# Fitting a helical minibinder to a PemK family protein

This site on a PemK family protein from the Rhizobium/Agrobacterium group mixes nonpolar side chains, exposed backbone and charged residues, many of them arginines. A binder has to cover that surface while paying for the water it strips from every polar group.

The target sequence: MSREFRPGEVISYPYLWAWQQQRGETEGRKQRPVCVVIAIRSATDGNTHLALLAIATQPQTARIALEIPEIERKRAGLSDLKQCWIMVDEYNYDILERSWYIEPDQDILGRFSKPFMVKIARLFAEARGRTGRVSRLD

The starting binder, 73 residues with two helices: SREERRKRINELLVQVLLQYADYSDEAYEVQQEIRRRRPGSRAARRLERRLREVRRILIRLFRRFNILFNAAR

Structure prediction before any mutation:
Amino acid sequence: MSREFRPGEVISYPYLWAWQQQRGETEGRKQRPVCVVIAIRSATDGNTHLALLAIATQPQTARIALEIPEIERKRAGLSDLKQCWIMVDEYNYDILERSWYIEPDQDILGRFSKPFMVKIARLFAEARGRTGRVSRLD
Amino acid sequence: SREERRKRINELLVQVLLQYADYSDEAYEVQQEIRRRRPGSRAARRLERRLREVRRILIRLFRRFNILFNAAR
Repeated sequence: MSREFRPGEVISYPYLWAWQQQRGETEGRKQRPVCVVIAIRSATDGNTHLALLAIATQPQTARIALEIPEIERKRAGLSDLKQCWIMVDEYNYDILERSWYIEPDQDILGRFSKPFMVKIARLFAEARGRTGRVSRLD
Repeated sequence: SREERRKRINELLVQVLLQYADYSDEAYEVQQEIRRRRPGSRAARRLERRLREVRRILIRLFRRFNILFNAAR
């Protein structure tokens, strides 16, 4: 049975940054936590389309990002990180059933609360027009 | 004004994402309840109809998200 993801769930994923793709890279350099912001099963192809936001551990000064507070780090399974940020100015697009990067039985690390997802959604909406989309389908 | 339109679109996007998250939770919960029921029972069939309805709602919300997200500033 395929894993079904919900908004706010966090998984380990080899996220590909937009600048890496622009340089011709096709694989992520390392596993990092990502947040599912969209997971939709298409009526057309029966597949699950995913939009994934990166979680970074370095301070962000020129990017659109939201620092993840301690309580939300705990909910998301990120308690080993002292600071991290969810990036809302780009996302990876993938299809669960065709992904090279998501295991069929992959566990989640945790899930953000609905109030924190509201904050993510507001910032993600504000970043539109500047949002980079990186397709993981080759 | 441009600023008023931008704010309206942003607010609608947030509402759509929140509704999407809520209906995603319902779909998950309904699926779990179906697994606890006897296959083919009246209760299971009722839940399966609700699941199809919720999935249609999720598709409509996703279409609306795409329209709003790609709207010009």

All structures and effects on binding here are computed, not measured, and may be mistaken. Each round edits the binder and is compared with the baseline, the best design so far.

## Round 1: Q31→H and R73→E

Binder Q31, on helix 1, grazes target E4, while R73, at the binder's tail, lies near the like charge of target R130. What do Q31→H and R73→E do together?

They are predicted to be harmless, with no gain, and the baseline stays. H31 packs against and hydrogen-bonds to target E4, and E73 brushes target R128. These contacts may be too peripheral to matter.

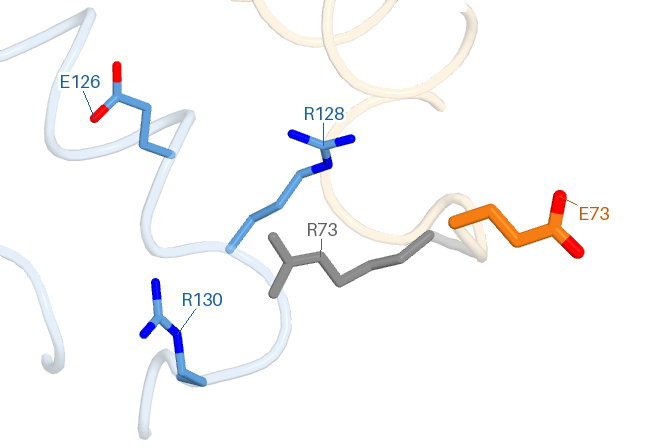
R73→E near target E126, R128 and R130, with the old side chain gray, the new one orange and target residues blue. Throughout, dashed lines are the polar contacts of just the one model drawn; the text follows the consensus of the predictions, so the two can differ.

## Round 2: L13→E

On helix 1, binder L13 rests against target A125 and R128. How does L13→E, which puts an acid beside that arginine, fare?

It brings a large predicted loss and is dropped. The binder no longer has a reliable modelled placement, probably because burying a charge against alanine costs more than the arginine can repay.

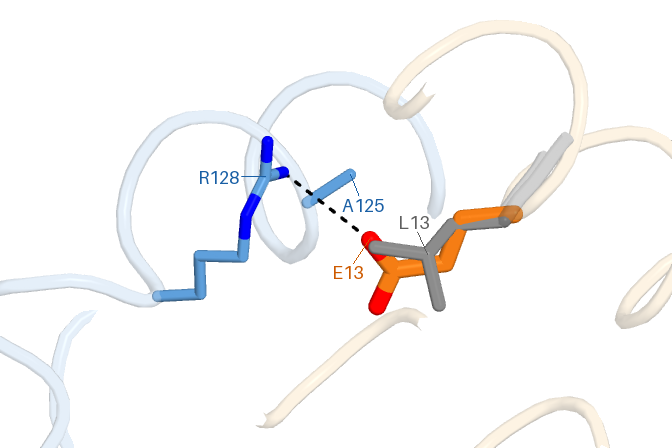
L13→E with target A125 and R128.

## Round 3: V14→L and A72→D

Binder V14, on helix 1, lies against target R122, and A72, in the binder's tail, has no lasting contact. What follows from V14→L with A72→D?

The pair is predicted to strengthen binding and enters the baseline. L14 reaches target A121 as well as R122, while D72 only skims target R128. The backbones of binder F69 and A71 now hydrogen-bond to R128, and binder R73 bonds to the backbone of target T131. Fuller packing or a better seated tail could explain this, but the two edits cannot be separated.

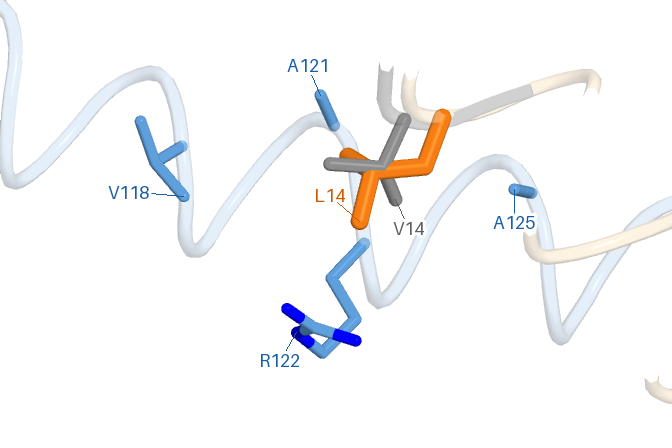
V14→L among target V118, A121, R122 and A125.

## Round 4: A71→S

In the tail, binder A71 hydrogen-bonds to target R128 through its backbone. Does adding a hydroxyl with A71→S matter?

The edit is predicted to be harmless but is not adopted. S71 makes the same backbone bond, so the hydroxyl seems to add nothing.

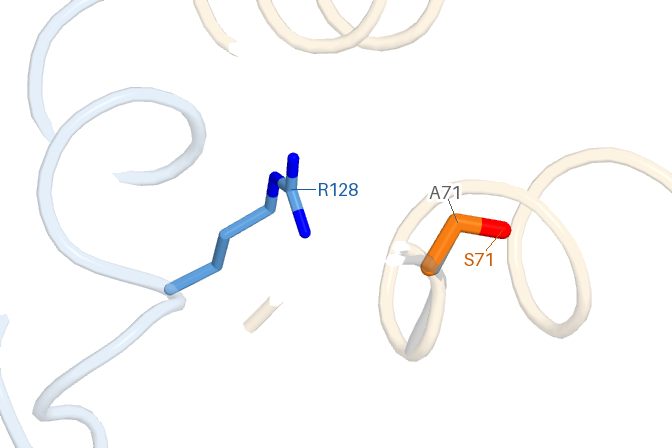
A71→S beside target R128.

## Round 5: R73→Y

Binder R73 now hydrogen-bonds to the backbone of target R128 and T131. What happens when R73→Y ends the chain with a ring?

Binding is predicted to weaken, so arginine stays. Y73 makes only glancing contact with target R128, and the loss of both bonds is the likely cost.

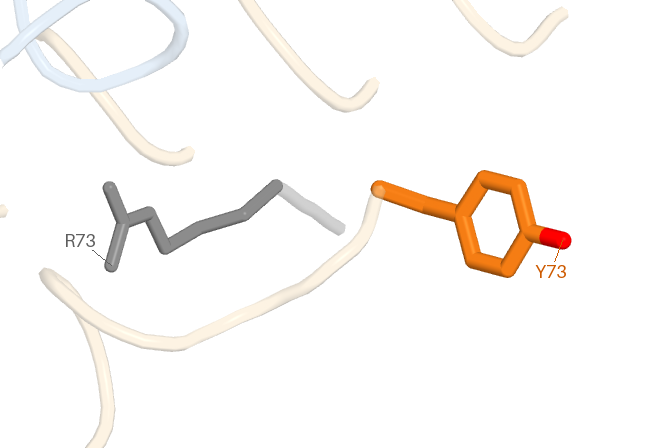
R73→Y, with the old binder laid onto the new pose and no target residue close enough to draw.

## Round 6: I9→L and F69→W

Binder I9, on helix 1, leans on target R128. Binder F69, on helix 2, touches target Y91, F124, R128 and T131. How do I9→L and F69→W change things?

Together they are predicted to be harmful, and neither is kept. W69 retains the same partners, whereas L9 hardly reaches target R128. Looser packing at position 9 or extra bulk at 69 might be responsible.

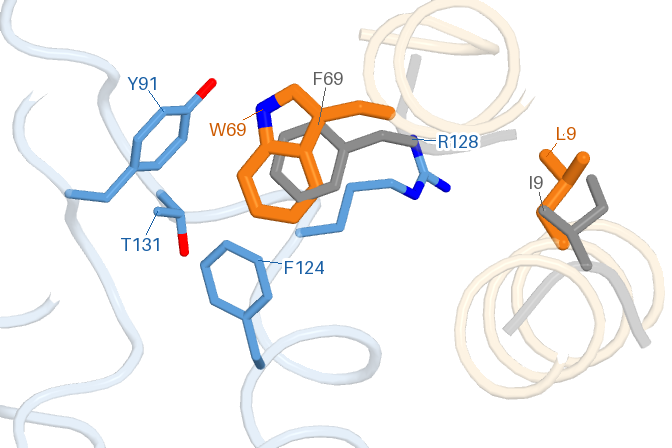
F69→W and I9→L with target Y91, F124, R128 and T131.

## Round 7: F69→A

Besides that packing, binder F69 makes a backbone hydrogen bond to target R128. What does removing its ring with F69→A do?

It is predicted to be harmless, and the baseline is unchanged. A69 scarcely meets target Y91 and R128, but binder L13 gains contact with target F124 and R128, and binder N10 with target A125. Helix 1 may be compensating for the missing ring.

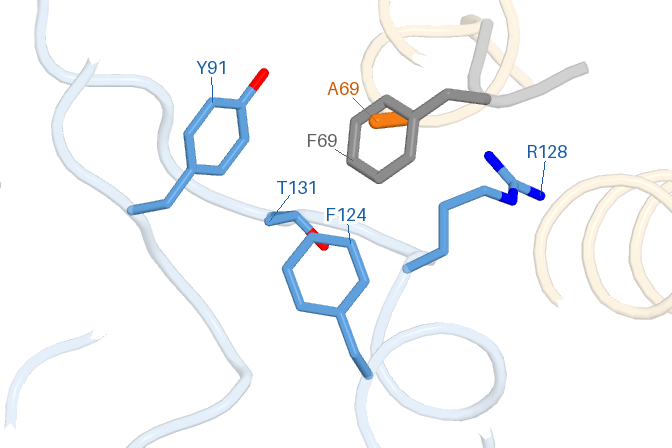
F69→A with target Y91, F124, R128 and T131.

## Round 8: I59→T

Binder I59, on helix 2, sits against A43 in a target loop. How does the smaller, more polar side chain of I59→T compare?

It gives a predicted gain and is carried forward. T59 hydrogen-bonds to the backbone of target A43, and helix 1 adds packing against target A39, A125 and R128. A hydroxyl plausibly suits exposed loop backbone better than hydrocarbon does.

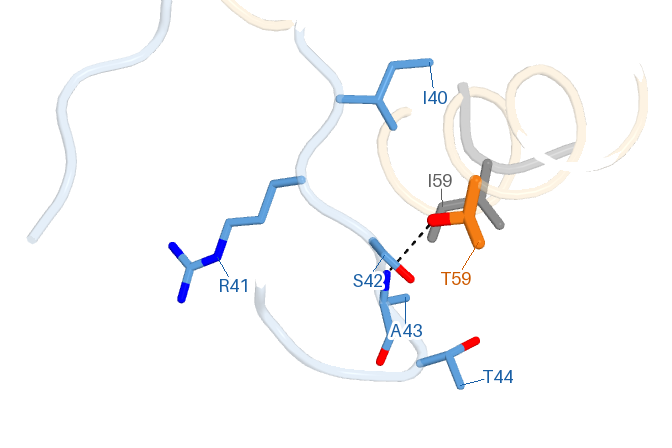
I59→T beside target I40, R41, S42, A43 and T44.

## Round 9: I9→E

Binder I9 offers target R128 a nonpolar surface. What if I9→E offers an opposite charge instead?

The result is a predicted loss, and isoleucine remains. E9 forms a salt bridge with target R128, but binder L13 loses its packing there and binder F69 its backbone bond. The exposed ion pair seems worth less than the contacts it displaces.

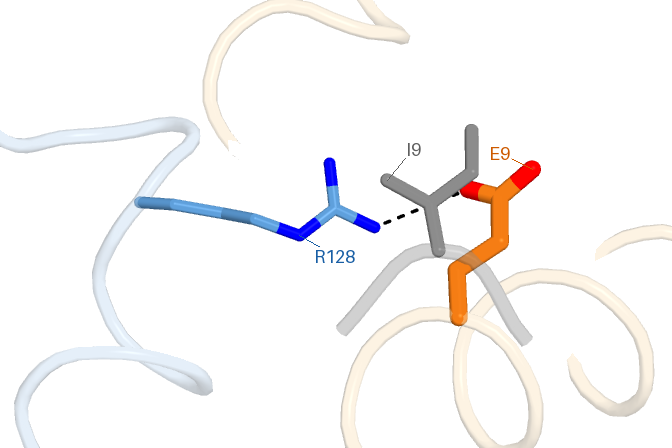
I9→E beside target R128.

## Round 10: L17→D

Midway along helix 1, binder L17 touches target I38 and A121. What is the effect of L17→D?

It is predicted to be very harmful and is discarded. No dependable binding arrangement emerges, most likely because aspartate removes packing and brings a charge between two nonpolar side chains.

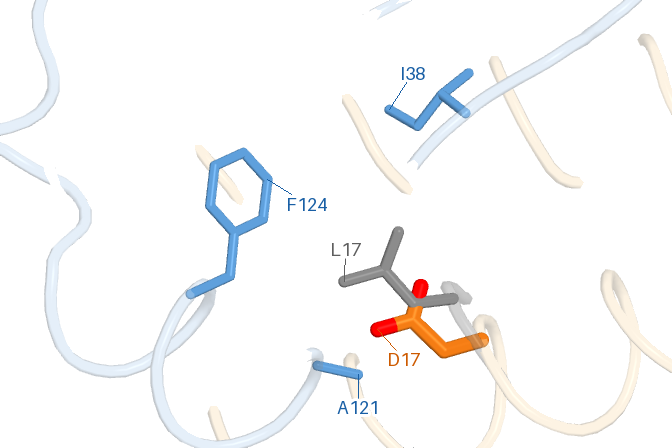
L17→D with target I38, A121 and F124.

## Round 11: F65→W and A71→M

Binder F65, on helix 2, covers target I38 and F124, and the backbone of binder A71 bonds to target R128. What comes of enlarging both through F65→W and A71→M?

The pair is predicted to weaken binding and is left behind. Both positions keep their contacts, though binder L13 slips off target R128. Crowding is possible, but the contacts give no clear explanation.

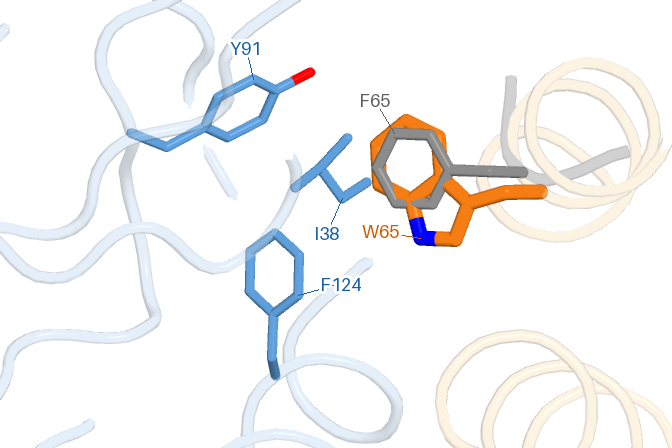
F65→W with target I38, Y91 and F124.

## Round 12: S24→Y

Binder S24, a small residue on helix 1, lies against target P7. How does the site respond to S24→Y?

With a large predicted loss, so serine is retained. Y24 touches target F5, R6, P7 and A39 and bonds to the F5 backbone. However, binder N10, L13 and Y20 lose packing on target A125, R128 and I38, respectively. The ring may lever the helix out of position despite its own added contacts.

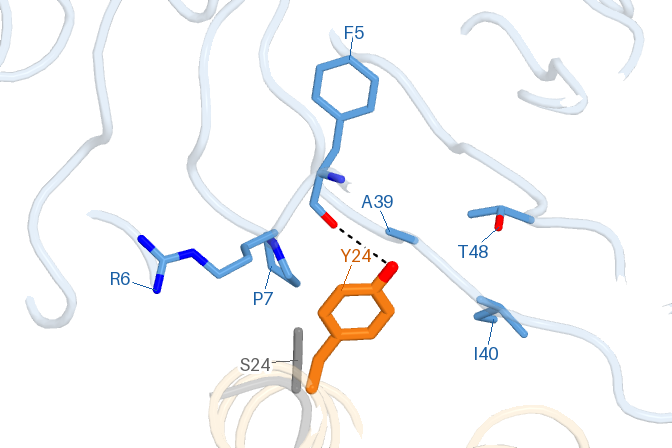
S24→Y among target F5, R6, P7, A39 and I40.

## Round 13: F65→R

Binder F65 still spans target I38 and F124. Where does F65→R, with its long, charged side chain, lead?

It is predicted to weaken binding greatly and is rejected. R65 keeps target I38 but loses F124, and binder L17 also parts from I38. A charge probably disrupts this nonpolar patch.

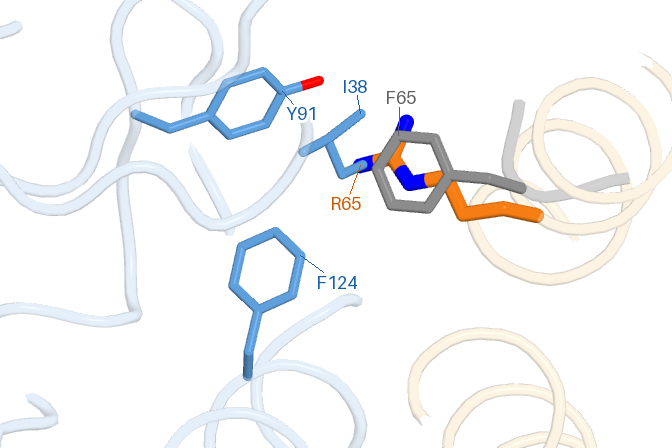
F65→R with target I38, Y91 and F124.

## Round 14: L13→V

Binder L13 contacts target A125 and R128 in the baseline. What does shortening it with L13→V do?

This is predicted to be helpful and joins the baseline. V13 touches only target A125, while binder E11 gains a salt bridge to target R122 and binder L68 a backbone bond to target R128. Valine stays nonpolar, unlike the earlier glutamate, and its smaller size may let its neighbours settle.

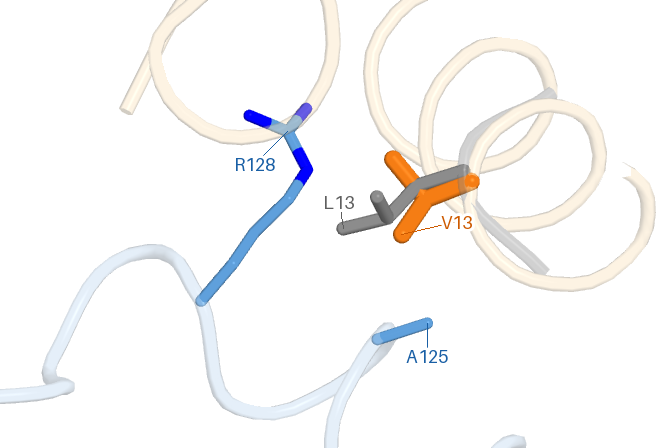
L13→V with target A125 and R128.

## Round 15: F65→L

The ring of binder F65 bridges target I38 and F124. How does F65→L, nonpolar but without a ring, perform?

It produces a predicted loss, and phenylalanine stays. L65 reaches only target I38. Along with the arginine result, this suggests that covering both target residues matters.

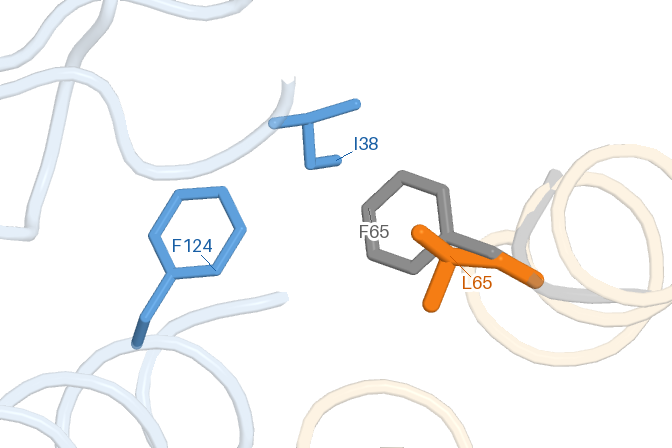
F65→L with target I38 and F124.

## Round 16: Y20→M

On helix 1, binder Y20 touches target P7, I38, A39 and I40 and hydrogen-bonds to the A39 backbone. What does Y20→M bring?

A predicted gain, which makes it part of the baseline. M20 touches only target I38, but binder S24 takes over the bond to A39, binder L17 reaches target F124, and binder R55 packs against target R41. A slimmer, flexible side chain may let the surrounding surfaces fit more closely.

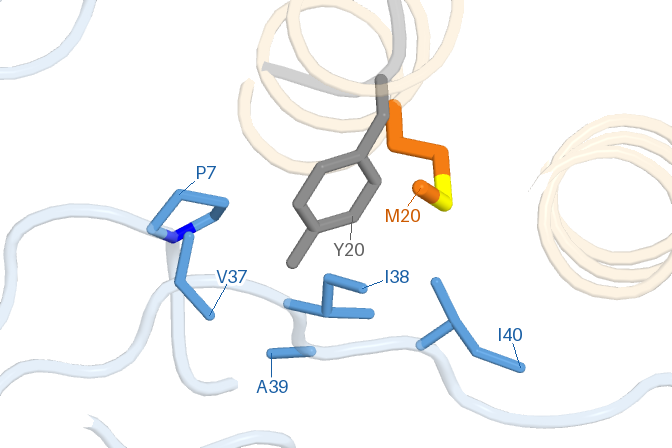
Y20→M with target P7, V37, I38, A39 and I40.

## Round 17: D25→E and R55→Y

Binder D25, on helix 1, forms salt bridges with target R6 and R111. Binder R55, on helix 2, pairs with target E4 but lies against the positive target R41. How do D25→E and R55→Y shift the balance?

They are predicted to be harmless, and the baseline holds. E25 keeps both bridges, and Y55 rests on target R41 and A43. Losing an attraction and a repulsion together may roughly cancel.

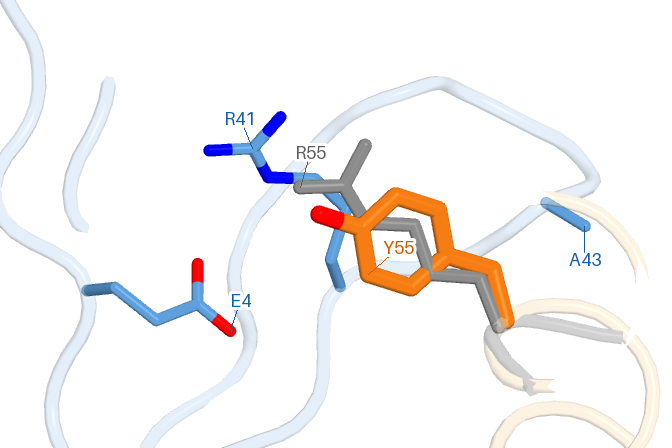
R55→Y with target E4, R41 and A43.

## Round 18: L68→V and R73→K

Binder L68, on helix 2, bonds through its backbone to target R128. Binder R73 touches target G129 and bonds to the backbone of target R128 and T131. What do L68→V and R73→K change?

Predicted binding is about the same, and neither edit is taken up. V68 only brushes target R128, and K73 keeps just the bond to that residue's backbone. A new salt bridge from binder D72 to R128 may offset the lost contacts.

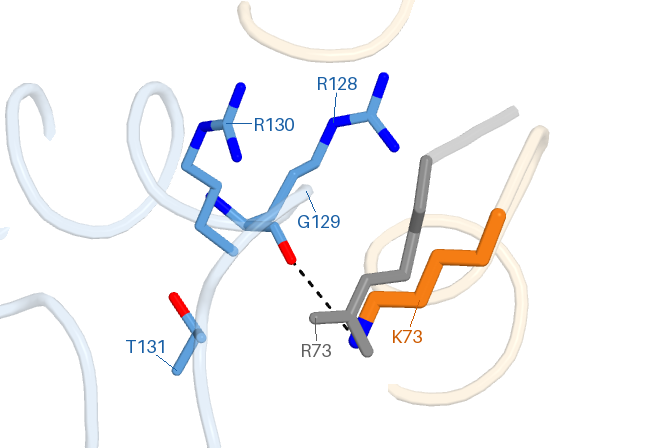
R73→K with target R128, G129, R130 and T131.

## What the predictions favor

The best design carries L13→V, V14→L, Y20→M, I59→T and A72→D, and is predicted to bind far better than the start.

Its sequence: SREERRKRINELVLQVLLQMADYSDEAYEVQQEIRRRRPGSRAARRLERRLREVRRILTRLFRRFNILFNADR

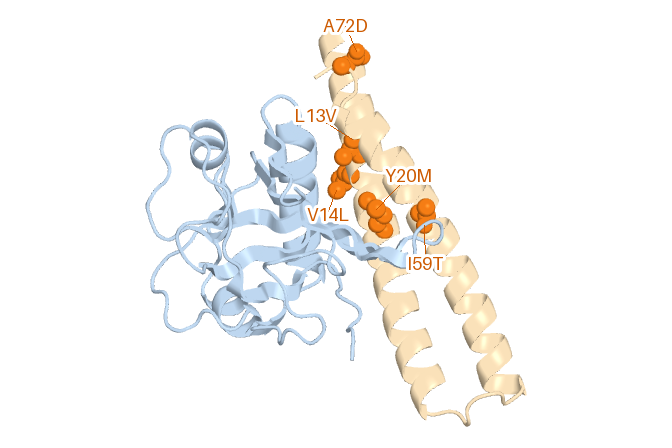
The final complex, with the target pale blue, the binder pale orange and side chains that differ from the start as orange spheres.

The predictions favor a nonpolar core, with binder L17, M20, F62 and F65 gathered on target I38, and L17 and F65 also covering target F124. Beside it, binder V13 and L14 meet target A125 and A121. Phenylalanine is the best of the residues tried at binder position 65, whereas the ring at 69 appears dispensable.

Around that core, the favored design has small hydroxyl residues at binder positions 24 and 59, bonding to the backbone of target A39 and A43. Binder acids E11, D22 and D25 face the target's positive rim, while target R128 is held by binder I9 and several hydrogen bonds.

The predictions argue against acids at binder positions 9, 13 and 17, arginine at 65, and tyrosine at 24 or 73. Overall, they favor side chains sized to let both helices sit snugly, even when a larger one would touch more of the target.